The target is a DUF3143 domain-containing protein from unclassified Geminocystis, and the sequence shown may be one domain of it.

Target sequence: MPKLNPNSPLYNFPLPEIENWLKQMGCEQNPQQLNCWYIKKLEWEAEITLEIEDLNVNYLNAGADGSDIKRVFRYSLSRRDIEDAVFSGP

Starting binder, 91 residues: NIKSRNALLLLIYIFFFIPQMKKLGFPEDYIKFVEKDKKDLKAEVEKVAKENGLDSIEDVNPYISDELMDELVSYAEFLEKKVEEAEKLQQ

Folding the sequences together gives this model.
Amino acid sequence: MPKLNPNSPLYNFPLPEIENWLKQMGCEQNPQQLNCWYIKKLEWEAEITLEIEDLNVNYLNAGADGSDIKRVFRYSLSRRDIEDAVFSGP
Amino acid sequence: NIKSRNALLLLIYIFFFIPQMKKLGFPEDYIKFVEKDKKDLKAEVEKVAKENGLDSIEDVNPYISDELMDELVSYAEFLEKKVEEAEKLQQ
């Protein structure tokens, strides 16, 4: 499965490539729950969970009232689309 | 420490990591990603066997490309590292 381009659906990427991609974007894997990832940017932070059918993003305390903002992305979306949507922030 | 470049043995090795990951408490969703990747790798090896007139993957090795072999080796090493790291956390 070599040389997948970023416009390929995320479900075409093997798990090691998904993990490398998340690391390159600045995420850290939770060693106690390997499908869970965390990223902290200057103005926002998020938990990213790789579930069977969906990538789940929880932007911590991102709401105007301090509540979390949750987004769900289907793996049929391309890596580039998910990258643009997730890492631009809430 | 993956040193074999035998496609059948590498697939068997990857298969044996799955019960070990379950015993170590890996999340179910994580294991299902690994099961999907194993299925995909096996399908690629089976496609090579079929394209070369083989009845099974037992004799496929001379027909496996360097790229697919590197992928099999790298995947087995990926799983080995994950299991080793998880074992350290439980000590």

No binding was measured for anything described here; the structures and the effects of every change are computed predictions.

The first candidate made one change to the starting design, which served as the first parent: A86->M, on the binder's helix 3. A86 had no steady contact with the target. Predicted affinity was essentially unchanged, so the parent stayed as it was. M86 did reach the target's L34, but the binder's Y30 lost its contact with the target's N35, and the small gain and small loss may have offset each other.

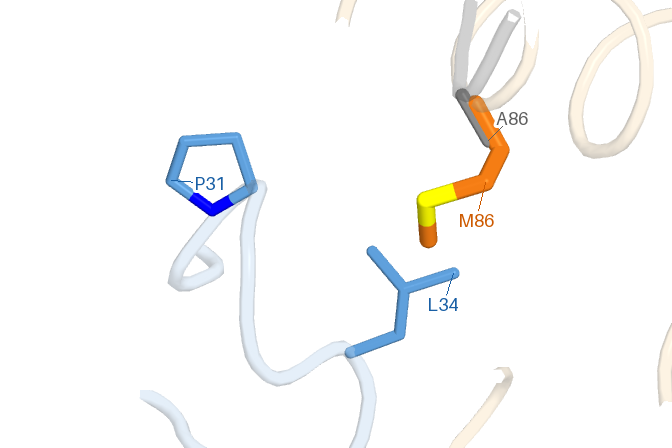
A86->M in close-up, with the old side chain in gray, the new one in orange and the target's P31 and L34 in blue. Throughout, dashed lines are the polar contacts of just the one model drawn; the discussion ignores those that don't recur across predictions.

The next candidate carried two changes, P27->N and Y30->I. P27, in the loop before helix 2, lay against the target's Q33 and N35. Y30, at the start of helix 2, touched the target's L15, L34 and N35 and hydrogen-bonded to its E19. The pair ranked far worse in the prediction, and the parent was kept. The model gave no reliable placement, so there are no new contacts to read. Isoleucine cannot make the hydrogen bond to E19, which may have contributed, but the two changes were not separated.

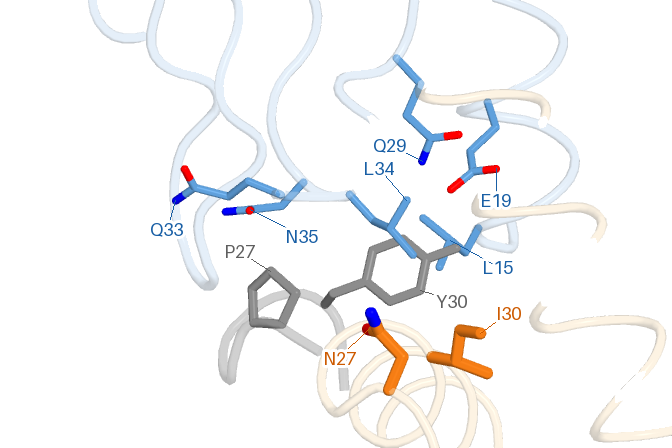
P27->N and Y30->I, laid onto the parent's pose, with the target's L15, E19, Q29, Q33, L34 and N35.

Y30->H then tested that helix 2 position alone, against the same contacts with the target's L15, L34, N35 and E19. Predicted affinity fell sharply, and the parent did not change. Again the pose could not be trusted. Histidine is aromatic and polar but smaller than tyrosine, so it may have filled the site less well.

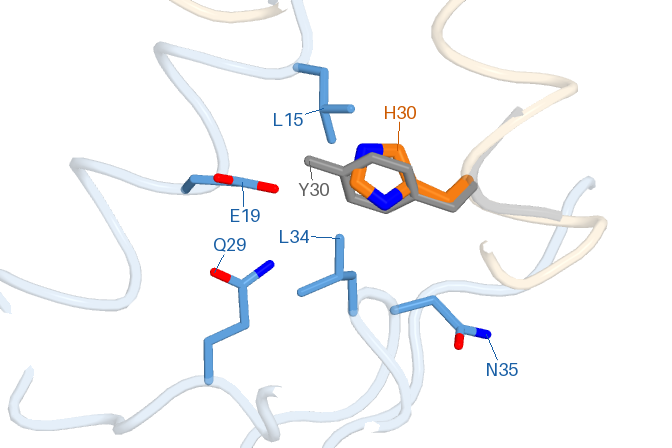
Y30->H, laid onto the parent's pose, with the target's L15, E19, Q29, L34 and N35.

Two changes came together in the next candidate: K3->H and E71->D. K3, near the binder's N-terminus, had no steady contact with the target. E71, on helix 3, touched the target's M1 and hydrogen-bonded to its backbone. This candidate came out ahead in the prediction and became the new parent. H3 still touched nothing steadily, while D71 kept both interactions with M1. Aspartate preserves the negative charge on a shorter side chain, which fits the retained contacts but does not explain the gain, and neither change can be given the credit.

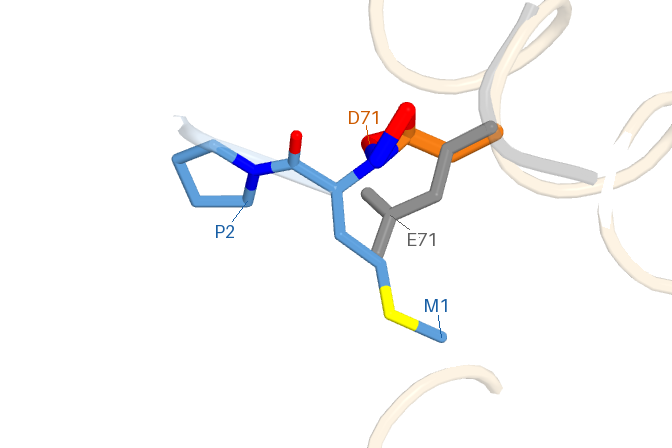
E71->D in close-up, with the target's M1 and P2.

L8->A came next, on helix 1, where L8 had no steady contact with the target. The candidate ranked worse than the parent, which was retained. A8 made no contact either, so the interface does not explain the drop. The loss of a large hydrophobic side chain may have weakened the binder's own packing.

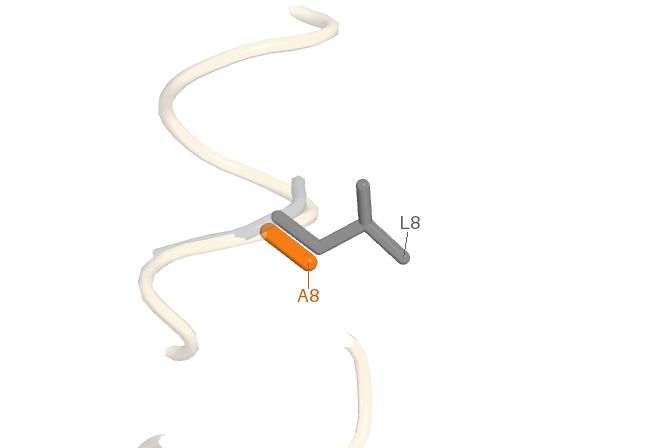
L8->A in close-up; no target residue lies close enough to be drawn.

The following candidate combined Y30->L with D71->S. Y30 held its contacts with the target's L15, L34, N35 and E19, and D71 its contact and hydrogen bond with M1. Predicted affinity was much lower, and the parent carried on. The binder settled in a different pose, in which neither L30 nor S71 had a steady contact. Leucine cannot hydrogen-bond to E19 and serine lacks aspartate's charge; either loss could matter, and this pair does not say which did.

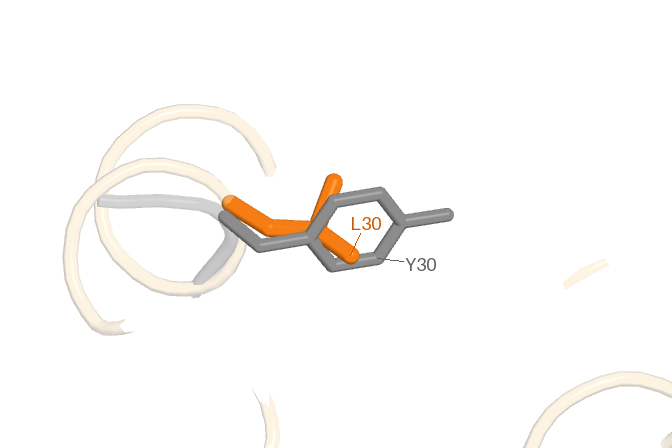
Y30->L, with the old binder laid onto the new pose; no target residue lies close enough to be drawn.

F33->H changed a helix 2 residue that rested against the target's L15, L50, E51 and Y75. The prediction put it level with the parent, which was not replaced. H33 still touched L15 and Y75 and gained a hydrogen bond to the backbone of E51, though it lost L50. Histidine is both aromatic and polar, so the new hydrogen bond may have made up for the lost hydrophobic contact.

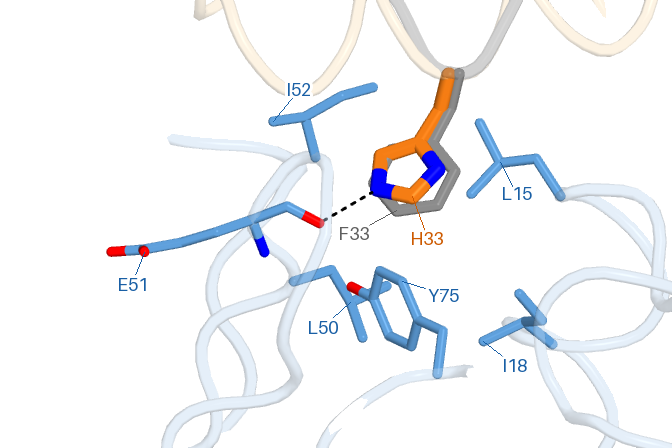
F33->H in close-up, with the target's L15, I18, L50, E51, I52 and Y75.

D37->F fell one turn further along helix 2. D37 touched the target's P14 and hydrogen-bonded to the backbone of L15. The candidate came out far behind in the prediction, leaving the parent in place. No dependable pose emerged. Phenylalanine has no polar group on its side chain to replace that hydrogen bond, a likely part of the cost.

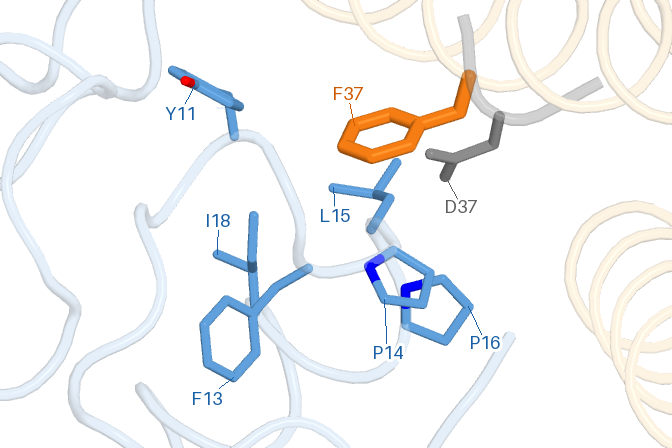
D37->F in close-up, with the target's Y11, F13, P14, L15, P16 and I18.

Y30->L returned, this time beside K32->H. Y30 had its usual contacts with the target's L15, L34, N35 and E19, and K32, also on helix 2, touched I52. The pair ranked far worse, and the parent stood. L30 kept L15, L34 and N35 but not the hydrogen bond to E19, and H32 still touched I52. The pose shifted, and contacts weakened elsewhere: P27 lost Q33, and F33 lost L50. The missing hydrogen bond is a plausible cause, though this candidate alone cannot separate the two changes.

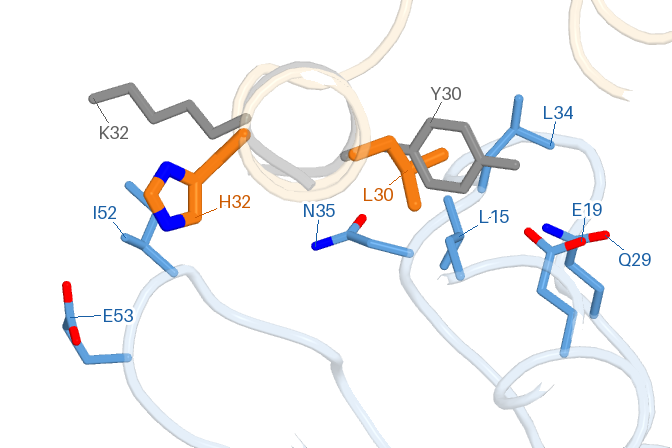
Y30->L and K32->H in close-up, with the target's L15, E19, Q29, L34, N35, I52 and E53.

Y75->I altered a helix 3 residue that sat against the target's M1 and P16. Predicted affinity dropped steeply, and the parent was unchanged. The model could not place the variant with confidence. Isoleucine is hydrophobic but has no aromatic ring to set against the proline, which may be what this position lacked.

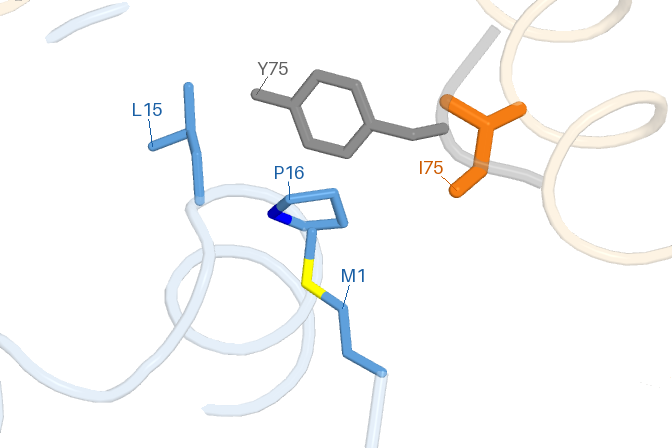
Y75->I, laid onto the parent's pose, with the target's M1, L15 and P16.

K32->H was then made on its own, with K32 touching the target's I52 as before. Predicted affinity was higher, and this candidate became the new parent. H32 touched the same isoleucine, so the listed contacts do not explain the gain. One possibility is that a less strongly charged side chain suits a hydrophobic neighbor better. The result also bears on the earlier pairing: since K32->H helped alone in the same parent, Y30->L was probably what hurt there.

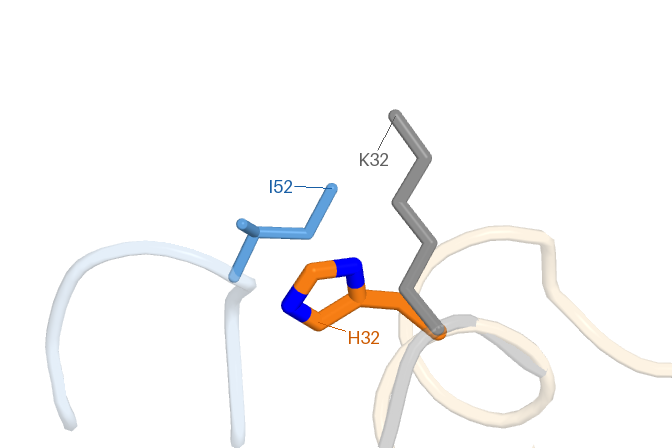
K32->H in close-up, with the target's I52.

The next candidate held two helix 3 changes, Y75->L and K82->R. Y75 touched the target's P16, while K82 formed a salt bridge with E19 and a hydrogen bond to Q29. The pair ranked far worse in the prediction, so the parent remained. Its pose was too uncertain to interpret. Arginine keeps the positive charge, whereas leucine removes the aromatic ring, so the change at Y75 is the likelier culprit, but the two were not tested apart.

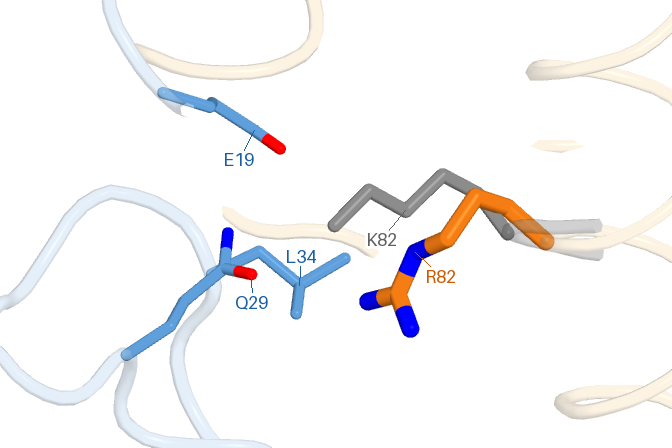
K82->R, laid onto the parent's pose, with the target's E19, Q29 and L34.

Y30->W and F78->D were also made together. Y30 had its contacts with the target's L15, L34, N35 and E19; F78, on helix 3, lay against L15, P16 and E19. Predicted affinity was far lower, and the parent held its place. There was no trustworthy pose. Aspartate would place a negative charge near the target's negatively charged E19 and remove a hydrophobic ring, a probable penalty, but the share owed to tryptophan is unknown.

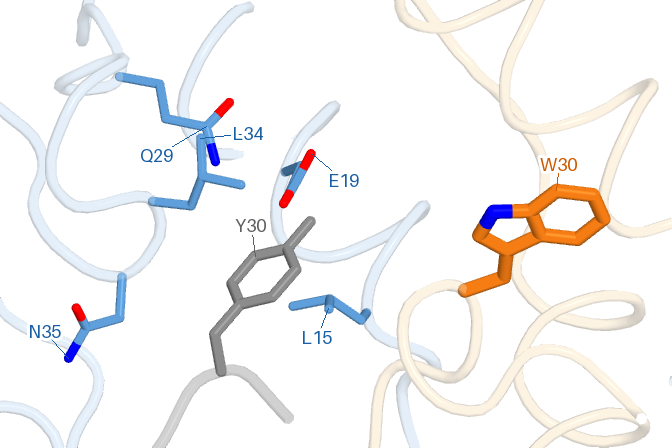
Y30->W, laid onto the parent's pose, with the target's L15, E19, Q29, L34 and N35.

Y30->H reappeared with D37->E. The parent's Y30 touched the target's L15, L34, N35 and E19, and its D37 touched P14 and hydrogen-bonded to the backbone of L15. The candidate finished far behind in the prediction and was not carried forward. The binder moved to a different pose in which neither new residue touched the target steadily. Y30->H had already failed alone, so it may account for this result; glutamate keeps the charge of aspartate but is longer, and its own effect stays open.

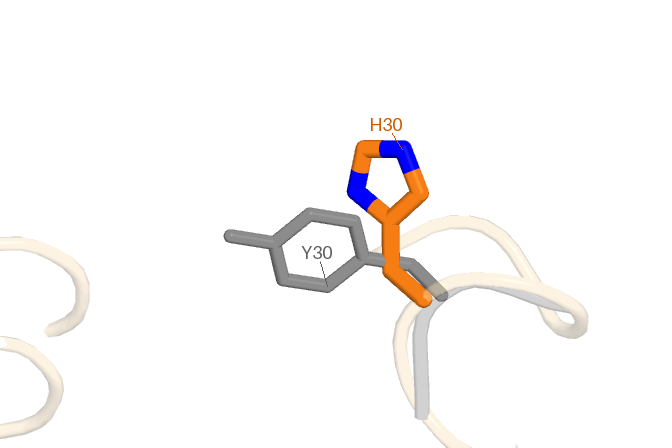
Y30->H, with the old binder laid onto the new pose; no target residue lies close enough to be drawn.

F33->Q revisited the residue that rested against the target's L15, L50, E51 and Y75. Predicted affinity fell heavily, and the parent was kept. Q33 gained hydrogen bonds to the backbone of E51 and I52, yet of its hydrophobic contacts only L15 remained. Histidine had been tolerated here and glutamine was not, which suggests that an aromatic ring matters more than added polarity.

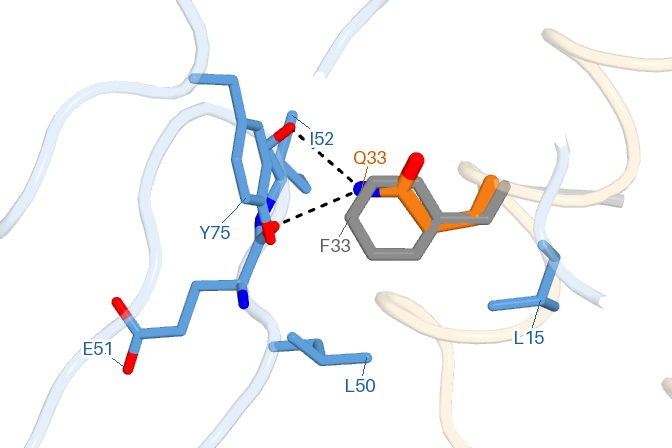
F33->Q in close-up, with the target's L15, L50, E51, I52 and Y75.

P27->A shortened the loop residue that touched the target's Q33 and N35. It ranked far worse than the parent, which continued unchanged. The pose shifted, and A27 had only a marginal contact with N35. Alanine is smaller and lacks proline's rigid ring, so both lost contact and a looser loop could have contributed.

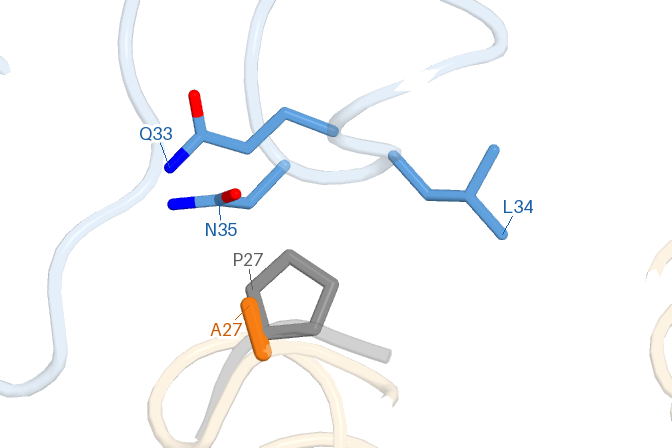
P27->A in close-up, with the target's Q33, L34 and N35.

Y30->F made the most conservative change at this position, removing only the hydroxyl from a residue that touched the target's L15, L34 and N35 and hydrogen-bonded to E19. Even so, predicted affinity was far lower, and the parent stayed. No confident placement was available. Because the ring was kept, the lost hydrogen bond to E19 is the likeliest reason.

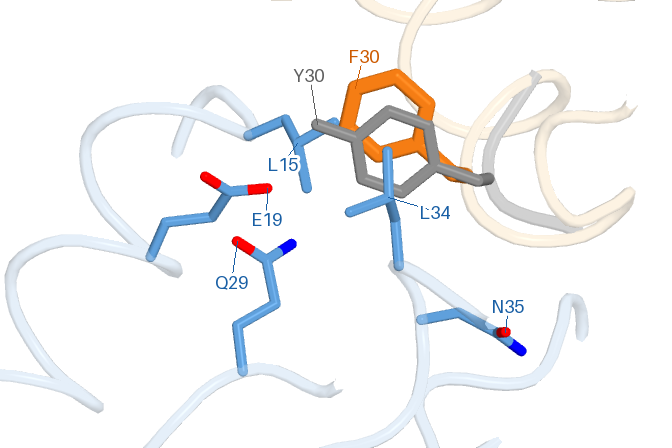
Y30->F, laid onto the parent's pose, with the target's L15, E19, Q29, L34 and N35.

Y75->M replaced the helix 3 tyrosine, again in contact with the target's P16, with a long, flexible side chain. The candidate came out far behind in the prediction, and the parent was retained. M75 still touched P16, but elsewhere D29 lost E51 and D71 lost M1. Contact with the proline was evidently not enough; as with isoleucine, the missing aromatic ring may be the cause.

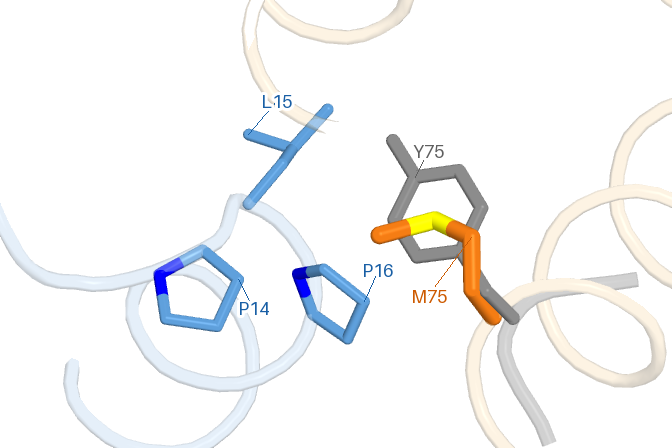
Y75->M in close-up, with the target's P14, L15 and P16.

D29->A changed a residue early in helix 2 that lay beside the target's E51 and I52. Predicted affinity rose, and this candidate became the new parent. A29 touched the same two residues, while F33 lost its contact with E51. D29 and E51 are both negatively charged, so removing one charge probably eased a repulsion.

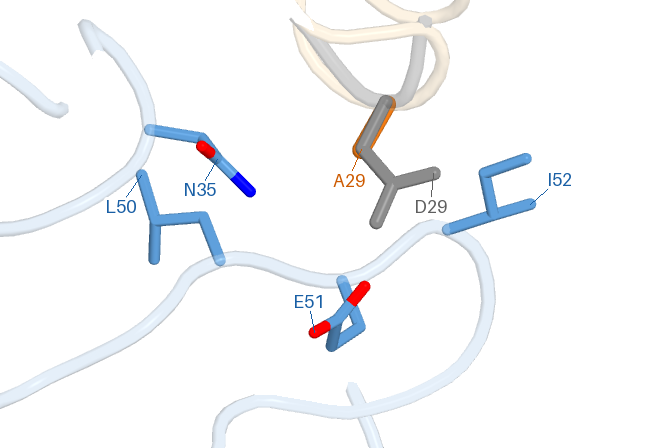
D29->A in close-up, with the target's N35, L50, E51 and I52.

That candidate is the overall best. It carries K3->H, E71->D, K32->H and D29->A, and its predicted affinity is far higher than that of the starting design.

Final binder: NIHSRNALLLLIYIFFFIPQMKKLGFPEAYIHFVEKDKKDLKAEVEKVAKENGLDSIEDVNPYISDELMDDLVSYAEFLEKKVEEAEKLQQ

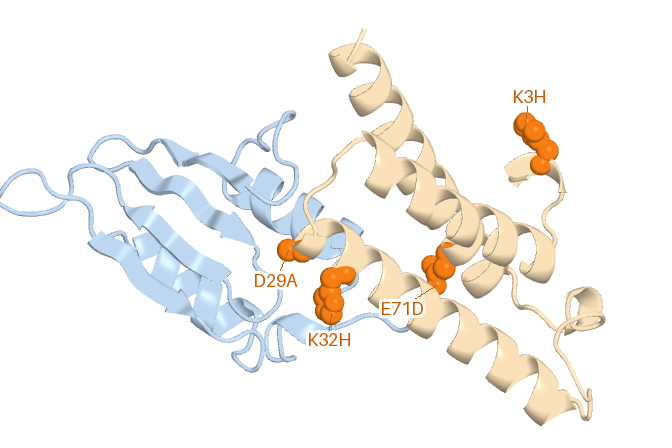
The whole final complex, with the target in pale blue, the binder in pale orange and the side chains that differ from the start as orange spheres.

The predictions favor a binder that keeps tyrosine at position 30, where it combines an aromatic ring with a hydrogen bond to the target's E19. Phenylalanine and histidine each failed there alone, and every pair that changed Y30 failed too. Position 75 also favors tyrosine beside the target's P16: isoleucine and methionine failed alone, and leucine failed in a pair. Position 33 wants an aromatic side chain against L15 and Y75; phenylalanine and histidine were about equal, and glutamine was much worse. P27 is best left as proline, and D37 should keep a side chain that can hydrogen-bond to the backbone of L15, with glutamate there still unresolved.

Near the target's E51, a small neutral residue at position 29 is favored over a negative one. Histidine is favored over lysine beside I52, for reasons the contacts do not show. Aspartate at 71 keeps the interaction with M1, but its benefit was never separated from that of K3->H. F78 and K82 look well matched to the E19 side of the site, one hydrophobic and one positively charged, though they were changed only in pairs. What to avoid is clearer: negative charge near E19 or E51, loss of the aromatic rings at 30, 33 and 75, and the assumption that a residue away from the target, such as L8, is free to change.